# Fitting a minibinder to the helices of a DnaJ domain protein

How does a small protein grip a surface where charged, polar and greasy side chains lie side by side? Covering hydrocarbon is usually rewarding, but a polar group that loses its water needs a new partner. This is the problem posed by a largely helical site on a bacterial heat shock protein, a DnaJ domain protein.

Target sequence: MLSFDTLMKAKTLLGLSDKATLFDIKSRYKSMMQQWHPDKHPEDPETAHAMSTQINEAYAILLEYCSNYEYNLDENFLKEQTLTPQEWWAKKFGGR

Starting binder, 64 residues: MSLEELERERRLYISVLRALISILRDYESDPDSSESDIRFAKENIEEQERKIRETEEKIRRARS

This is the structural model for those sequences.
């Protein structure tokens, strides 16, 4: 279940900034997993396993958040977001 | 553990499994991925599949 607490914990565990793409989230996941491979921690495999479990859950939480996000695909909205500087200027000031 | 809690646990594990499959696809499509990255991703998937089977057995017992 997505809550503020679970999302914030997942963000913090993966060391994500306030703005992140899905690529950034996957990159942080892969980096954390490379750090916590059991091969990297033969002296304490229980801690490595616990960390990898938390990392997997954090990624699943963030992936669910991203997968359920509703993007605005309205034609007028998309037009407005993609105006060239010239088109933007004409729209704002070019009435007649 | 209540049946409701077991069902929530099962849904979490399935969500994690889907996320792990997504990562394995990324590694397999990336020529720079190491064999150890792919192996560990597969091990994570296998562990998650085991957790799902164990939870499903607990659910069967709770319903019987």
């Amino acid at each position: 279940m997505l809550s503020f607490d679970t999302l914030m914990k997942a963000k913090t565990l993966l060391g994500l900034s306030d703005k992140a793409t899905l690529f950034d989230i996957k990159s942080r996941y892969k980096s954390m997993m490379q750090q916590w491979h059991p091969d990297k921690h033969p002296e304490d495999p229980e801690t490595a396993h616990a960390m990898s479990t938390q990392i997997n859950e954090a990624y699943a939480i963030l992936l669910e958040y991203c997968s359920n996000y509703e993007y605005n695909l309205d034609e007028n909205f998309l037009k407005e977001q993609t105006l060239t500087p010239q088109e933007w200027w004409a729209k704002k000031f070019g009435g007649r | 553990m209540s049946l409701e809690e077991l069902e929530r646990e099962r849904r979490l594990y399935i969500s994690v499994l889907r996320a792990l499959i997504s990562i394995l696809r990324d590694y397999e499509s990336d020529p720079d991925s190491s064999e150890s990255d792919i192996r560990f991703a597969k091990e994570n998937i296998e562990e998650q599949e085991r957790k799902i089977r164990e939870t499903e057995e607990k659910i069967r017992r709770a319903r019987s």

All structures and outcomes here come from computer prediction, and nothing is measured in a laboratory. Each round makes substitutions in the template, meaning the best binder so far.

## The middle of each binder helix

Does changing alanine 19 to proline and aspartate 26 to glycine leave the target more firmly bound? No, predicted binding is far weaker. In the template's first helix, Ala19 rests against target Tyr59 and Ala60, while Asp26 forms salt bridges with target Lys26 and Lys30. The variant cannot be placed reliably on the target. Proline and glycine both tend to destabilise helices, so either could be responsible.

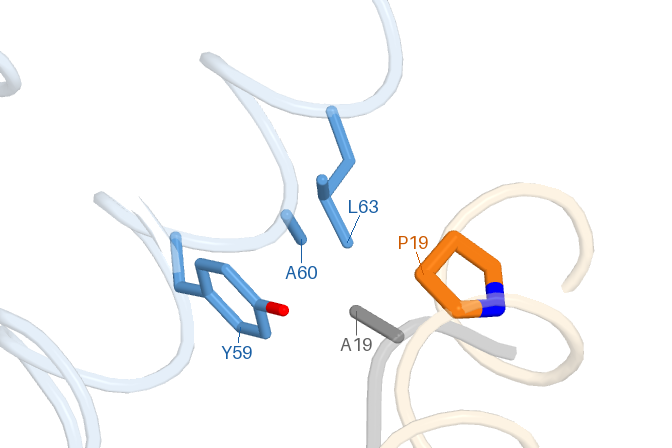
Alanine 19 to proline, with the old side chain in gray, the new one in orange and target Tyr59, Ala60 and Leu63 in blue. These views use one predicted model apiece and draw its polar contacts as dashes; the discussion ignores those that don't recur across predictions.

What consequence does changing asparagine 44 to histidine and glutamate 47 to aspartate have for binding? It is predicted to become stronger, and both substitutions enter the template. On the second helix, Asn44 only grazes the target, whereas His44 hydrogen bonds to target Ser52 and Asn56 and lies against that serine. The shorter Asp47 gives up a hydrogen bond to target His49. Binder Ile23 also gains contact with target Lys26, and binder Phe40 with Ser52. This round alone cannot divide the credit.

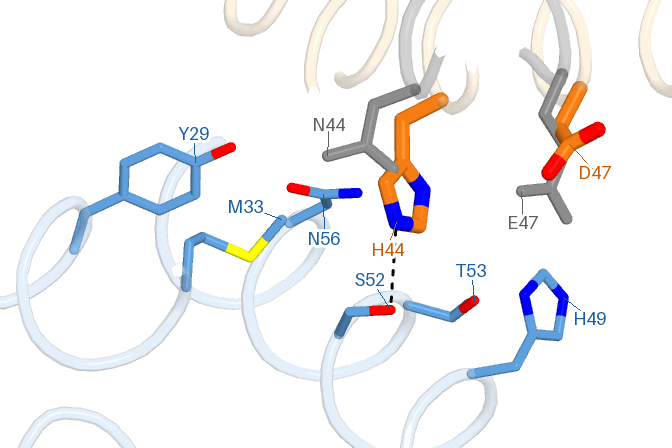
Asparagine 44 to histidine and glutamate 47 to aspartate, near target His49, Ser52 and Asn56.

How is the favourability of binding affected by changing alanine 19 to leucine and isoleucine 23 to leucine? It goes down in the prediction. Leu19 reaches target Lys26 and Tyr29 but leaves Ala60, and Leu23 trades target Lys26, Tyr29 and Tyr59 for Met33. The binder shifts, gaining some contacts but parting its Val16 from target Glu57 and its Leu20 from target Asn56. The new pair may seat the helix less well.

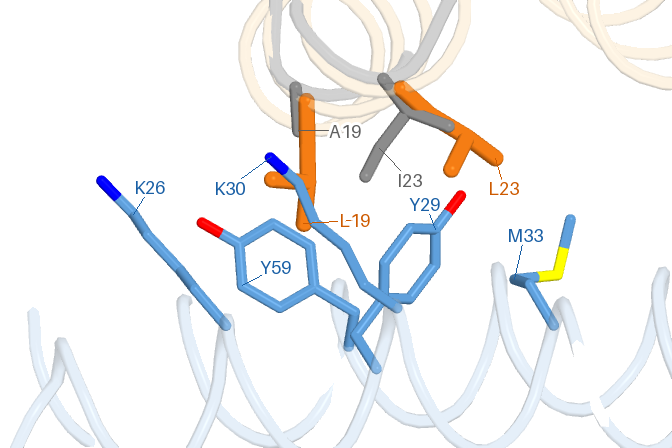
Alanine 19 to leucine and isoleucine 23 to leucine near target Lys26, Tyr29, Met33 and Tyr59, with the old binder laid onto the new pose.

Is the target held more firmly after changing phenylalanine 40 to glutamine? No, the modelled hold is weaker. The ring, on the second helix, nestles among target Met33, His37, Pro38 and Ser52. Glutamine keeps only His37, and binder His44 loses Ser52, suggesting that the ring also steadies its neighbour.

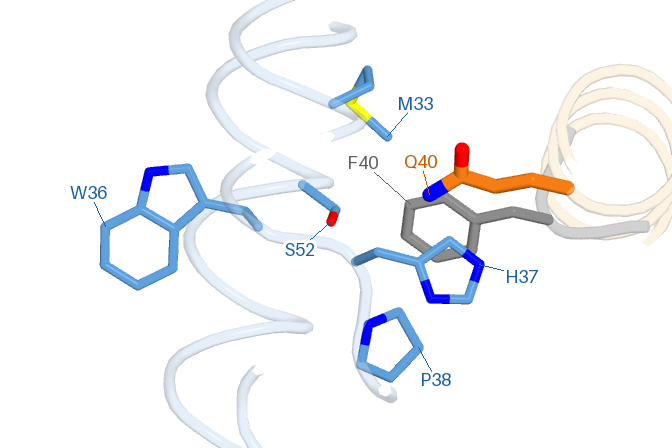
Phenylalanine 40 to glutamine, beside target Met33, His37, Pro38 and Ser52.

What does changing isoleucine 23 to glycine do to binding? Predicted binding weakens. Packing against target Lys26, Tyr29 and Tyr59 dwindles to a brush with Tyr29, and binder Asp26 loses its salt bridge to target Lys30. New polar contacts elsewhere apparently cannot make up for the missing hydrophobic side chain.

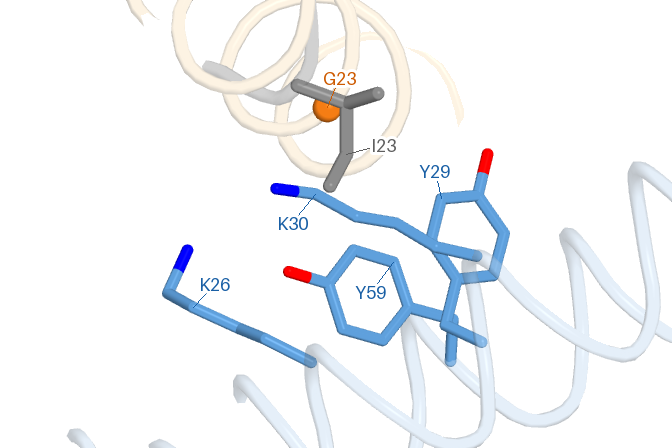
Isoleucine 23 to glycine, facing target Lys26, Tyr29, Lys30 and Tyr59.

## Around target Asn56

How does the favourability of binding respond to changing leucine 20 to arginine and aspartate 26 to valine? It is predicted to fall steeply, and no dependable bound arrangement emerges. Arginine brings a charge to where Leu20 lies against target Asn56, and valine cannot form salt bridges with target Lys26 and Lys30. Either substitution could be costly.

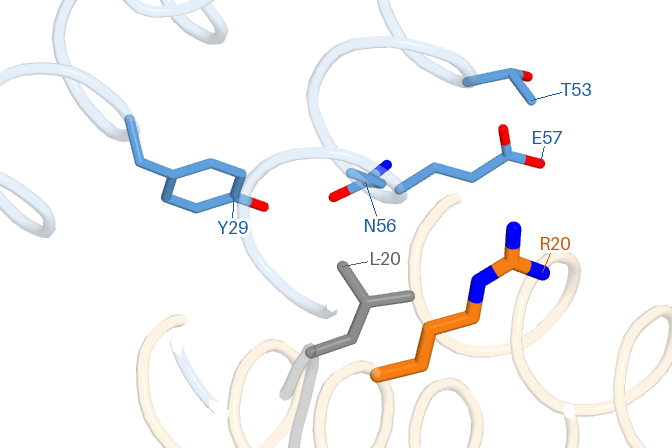
Leucine 20 to arginine, near target Tyr29, Thr53, Asn56 and Glu57.

Does changing valine 16 to glutamine give a firmer grip than the template's? No, the expected grip is far weaker, and the binder's position becomes uncertain. Val16, on the first helix, fits against target Asn56, Glu57 and Ala60. Although some of these neighbours are polar, the spot seems to suit a compact nonpolar group better than a longer amide.

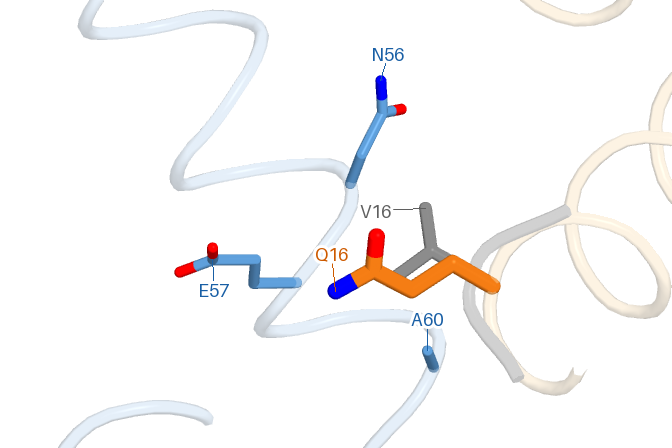
Valine 16 to glutamine, beside target Asn56, Glu57 and Ala60.

What follows from changing histidine 44 back to asparagine? Computed binding becomes weaker. Asparagine hydrogen bonds to target Asn56 but misses Ser52, and the contacts that binder Ile23 and Phe40 gained in the second round disappear. Because Asp47 stays, this isolates the histidine's contribution, which plausibly comes from spanning Ser52 and Asn56.

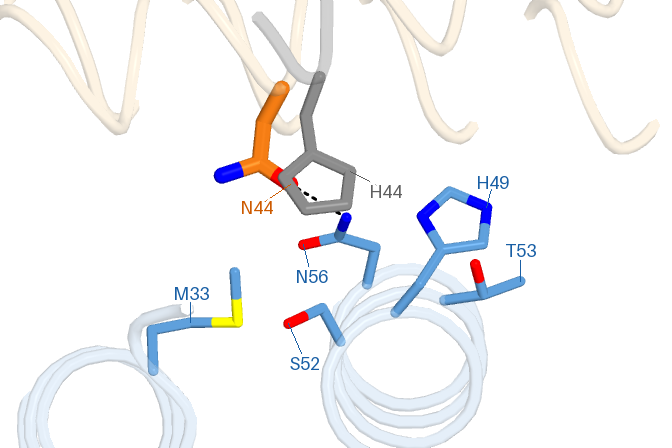
Histidine 44 to asparagine, near target Met33, Ser52 and Asn56.

## The patch at target His37 and Pro38

What happens to the favourability of binding on changing phenylalanine 40 to tryptophan? It is predicted to go down. Tryptophan keeps all of phenylalanine's partners and adds target Trp36, so the contacts do not explain the loss. Touching more of the target need not mean fitting it better.

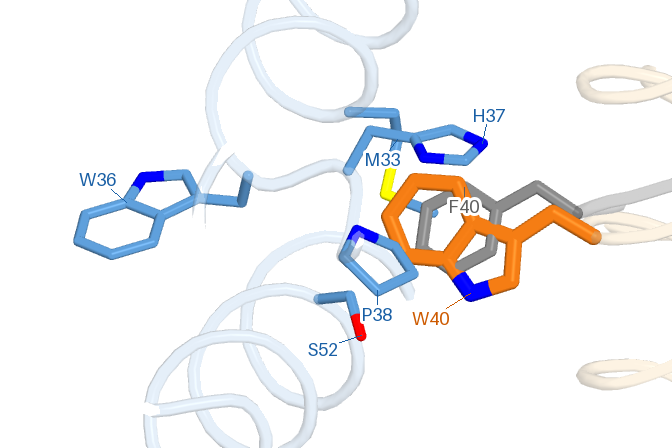
Phenylalanine 40 to tryptophan, among target Met33, Trp36, His37 and Pro38.

Would changing phenylalanine 40 to isoleucine secure the target more firmly? No, far less firmly, by prediction. Isoleucine retains only target His37, while binder His44 leaves target Ser52 and meets Met33. Hydrophobicity alone seems insufficient, and the variants together point to the size and flat shape of the phenyl ring.

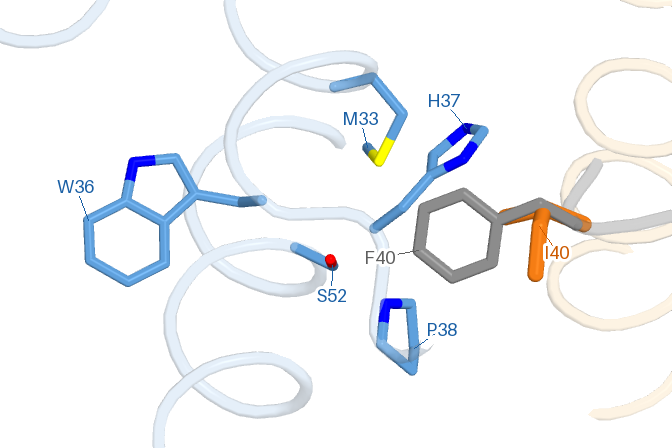
Phenylalanine 40 to isoleucine, near target Met33, His37, Pro38 and Ser52.

## Along the target helix from Ile61 to His49

What consequence does changing leucine 12 to phenylalanine have? Predicted binding becomes stronger, and Phe12 joins the template. Leu12, on the first helix, scarcely reaches target Glu57, whereas the ring lies against both Glu57 and Ile61. It probably extends the nonpolar contact at this edge of the interface.

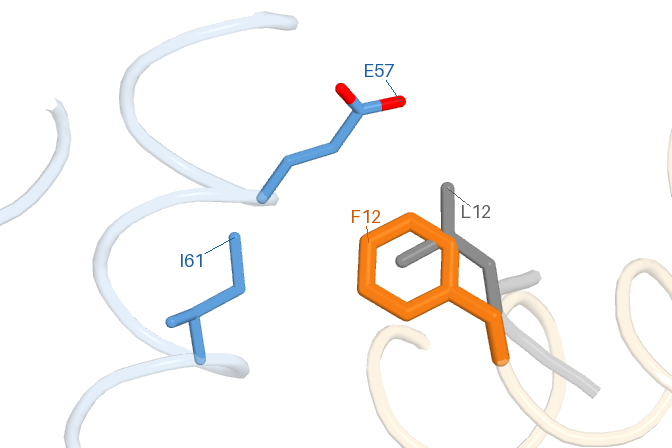
Leucine 12 to phenylalanine, beside target Glu57 and Ile61.

How does changing histidine 44 to arginine affect the thermodynamics? Binding is computed to be much less favourable. Arginine touches target Met33 and hydrogen bonds to His49, but abandons Ser52 and Asn56. As with asparagine, losing the link across that pair may be the cost.

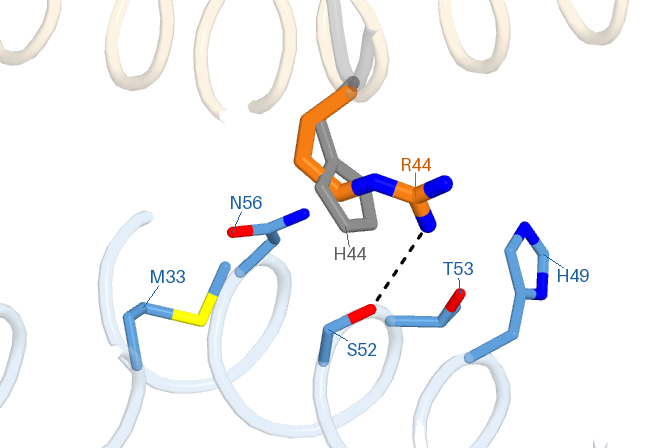
Histidine 44 to arginine, among target Met33, His49, Ser52 and Asn56.

Is the target bound more firmly after changing aspartate 47 back to glutamate? No, about as firmly in the prediction, so the template keeps Asp47. The longer side chain recovers its hydrogen bond and packing with target His49 to no evident benefit. This supports His44 as the source of the second round's gain.

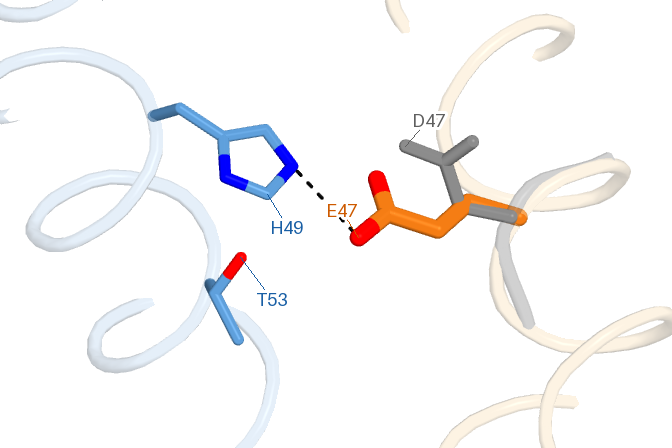
Aspartate 47 to glutamate, near target His49 and Thr53.

## The hydrophobic centre and its polar borders

What comes of changing isoleucine 23 to methionine together with phenylalanine 40 to tryptophan? Modelled binding becomes far weaker. Met23 keeps target Tyr29 but exchanges Tyr59 for Met33, and Trp40 again adds target Trp36. Binder Ala19 loses target Ala60, and binder Tyr27 loses target Lys30. Tryptophan alone costs less on an earlier template, so methionine may add to the damage.

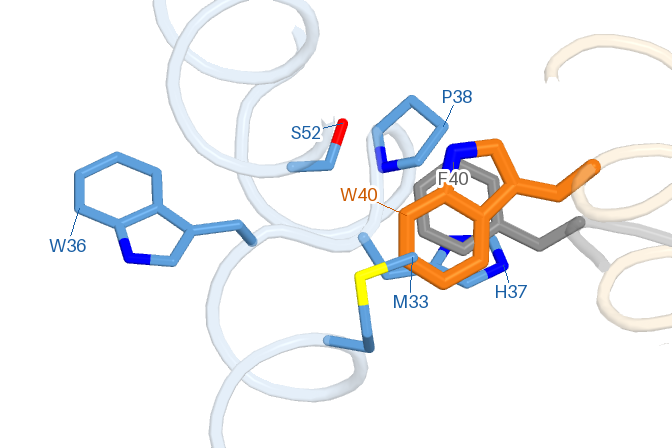
Phenylalanine 40 to tryptophan, beside target Met33, Trp36, His37 and Pro38.

How is the favourability of binding affected by changing aspartate 26 to glutamate and aspartate 47 to glutamate? It is predicted to stay about the same, and the template stands. Glu26 preserves the salt bridges to target Lys26 and Lys30, and Glu47 again engages target His49. Both positions appear to tolerate either acid.

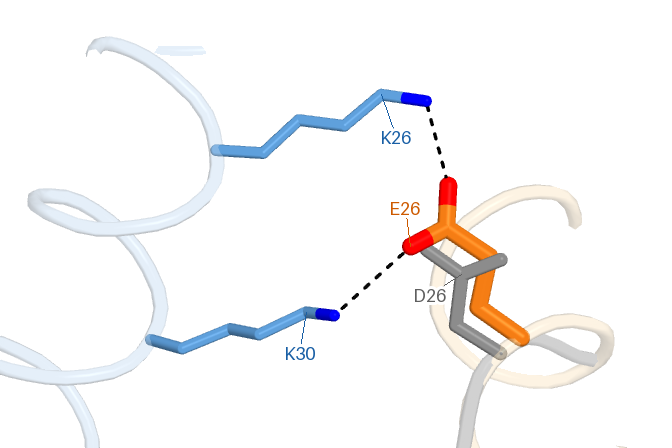
Aspartate 26 to glutamate, facing target Lys26 and Lys30.

Does changing aspartate 47 to tryptophan tighten the hold on the target? No, the predicted hold is far looser. Tryptophan presses against target His49, which aspartate only skims, so the contacts offer no clear explanation. A bulky, uncharged ring may be ill suited to this polar border.

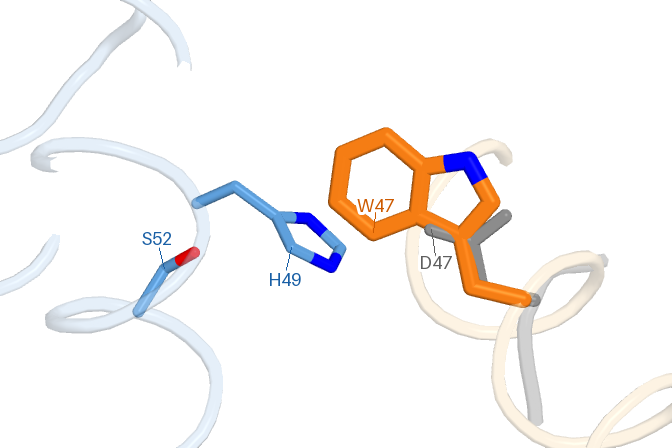
Aspartate 47 to tryptophan, near target His49 and Ser52.

## The whole interface

The best design carries leucine 12 to phenylalanine, asparagine 44 to histidine and glutamate 47 to aspartate. Its interface is modelled with confidence, and it is predicted to bind far better than the starting binder.

Final sequence: MSLEELERERRFYISVLRALISILRDYESDPDSSESDIRFAKEHIEDQERKIRETEEKIRRARS

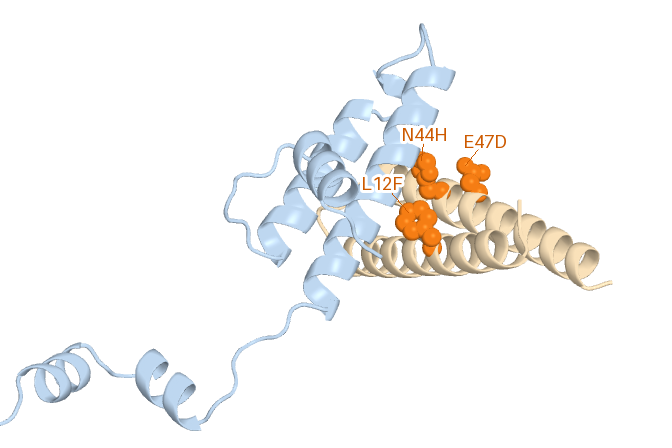
The final complex, with the target in pale blue, the binder in pale orange and the side chains that differ from the start as orange spheres.

On the binder's first helix, the predictions favour a nonpolar stripe: Phe12 against target Glu57 and Ile61, compact Val16 by target Asn56 and Ala60, and Ile23 against target Tyr29 and Tyr59. Small Ala19, Leu20 and an acid at position 26 facing the target's lysines also look worth keeping, although these are tested only in paired substitutions.

On the second helix, they favour Phe40 among target Met33, His37 and Pro38, and His44 linking target Ser52 and Asn56. Position 47 takes either acid.

They discourage glutamine at 16, glycine at 23, tryptophan at 47 and every replacement tried for Phe40 or His44, and they suggest caution with helix breakers. Across this site, a side chain of fitting size and shape appears to matter more than added contacts.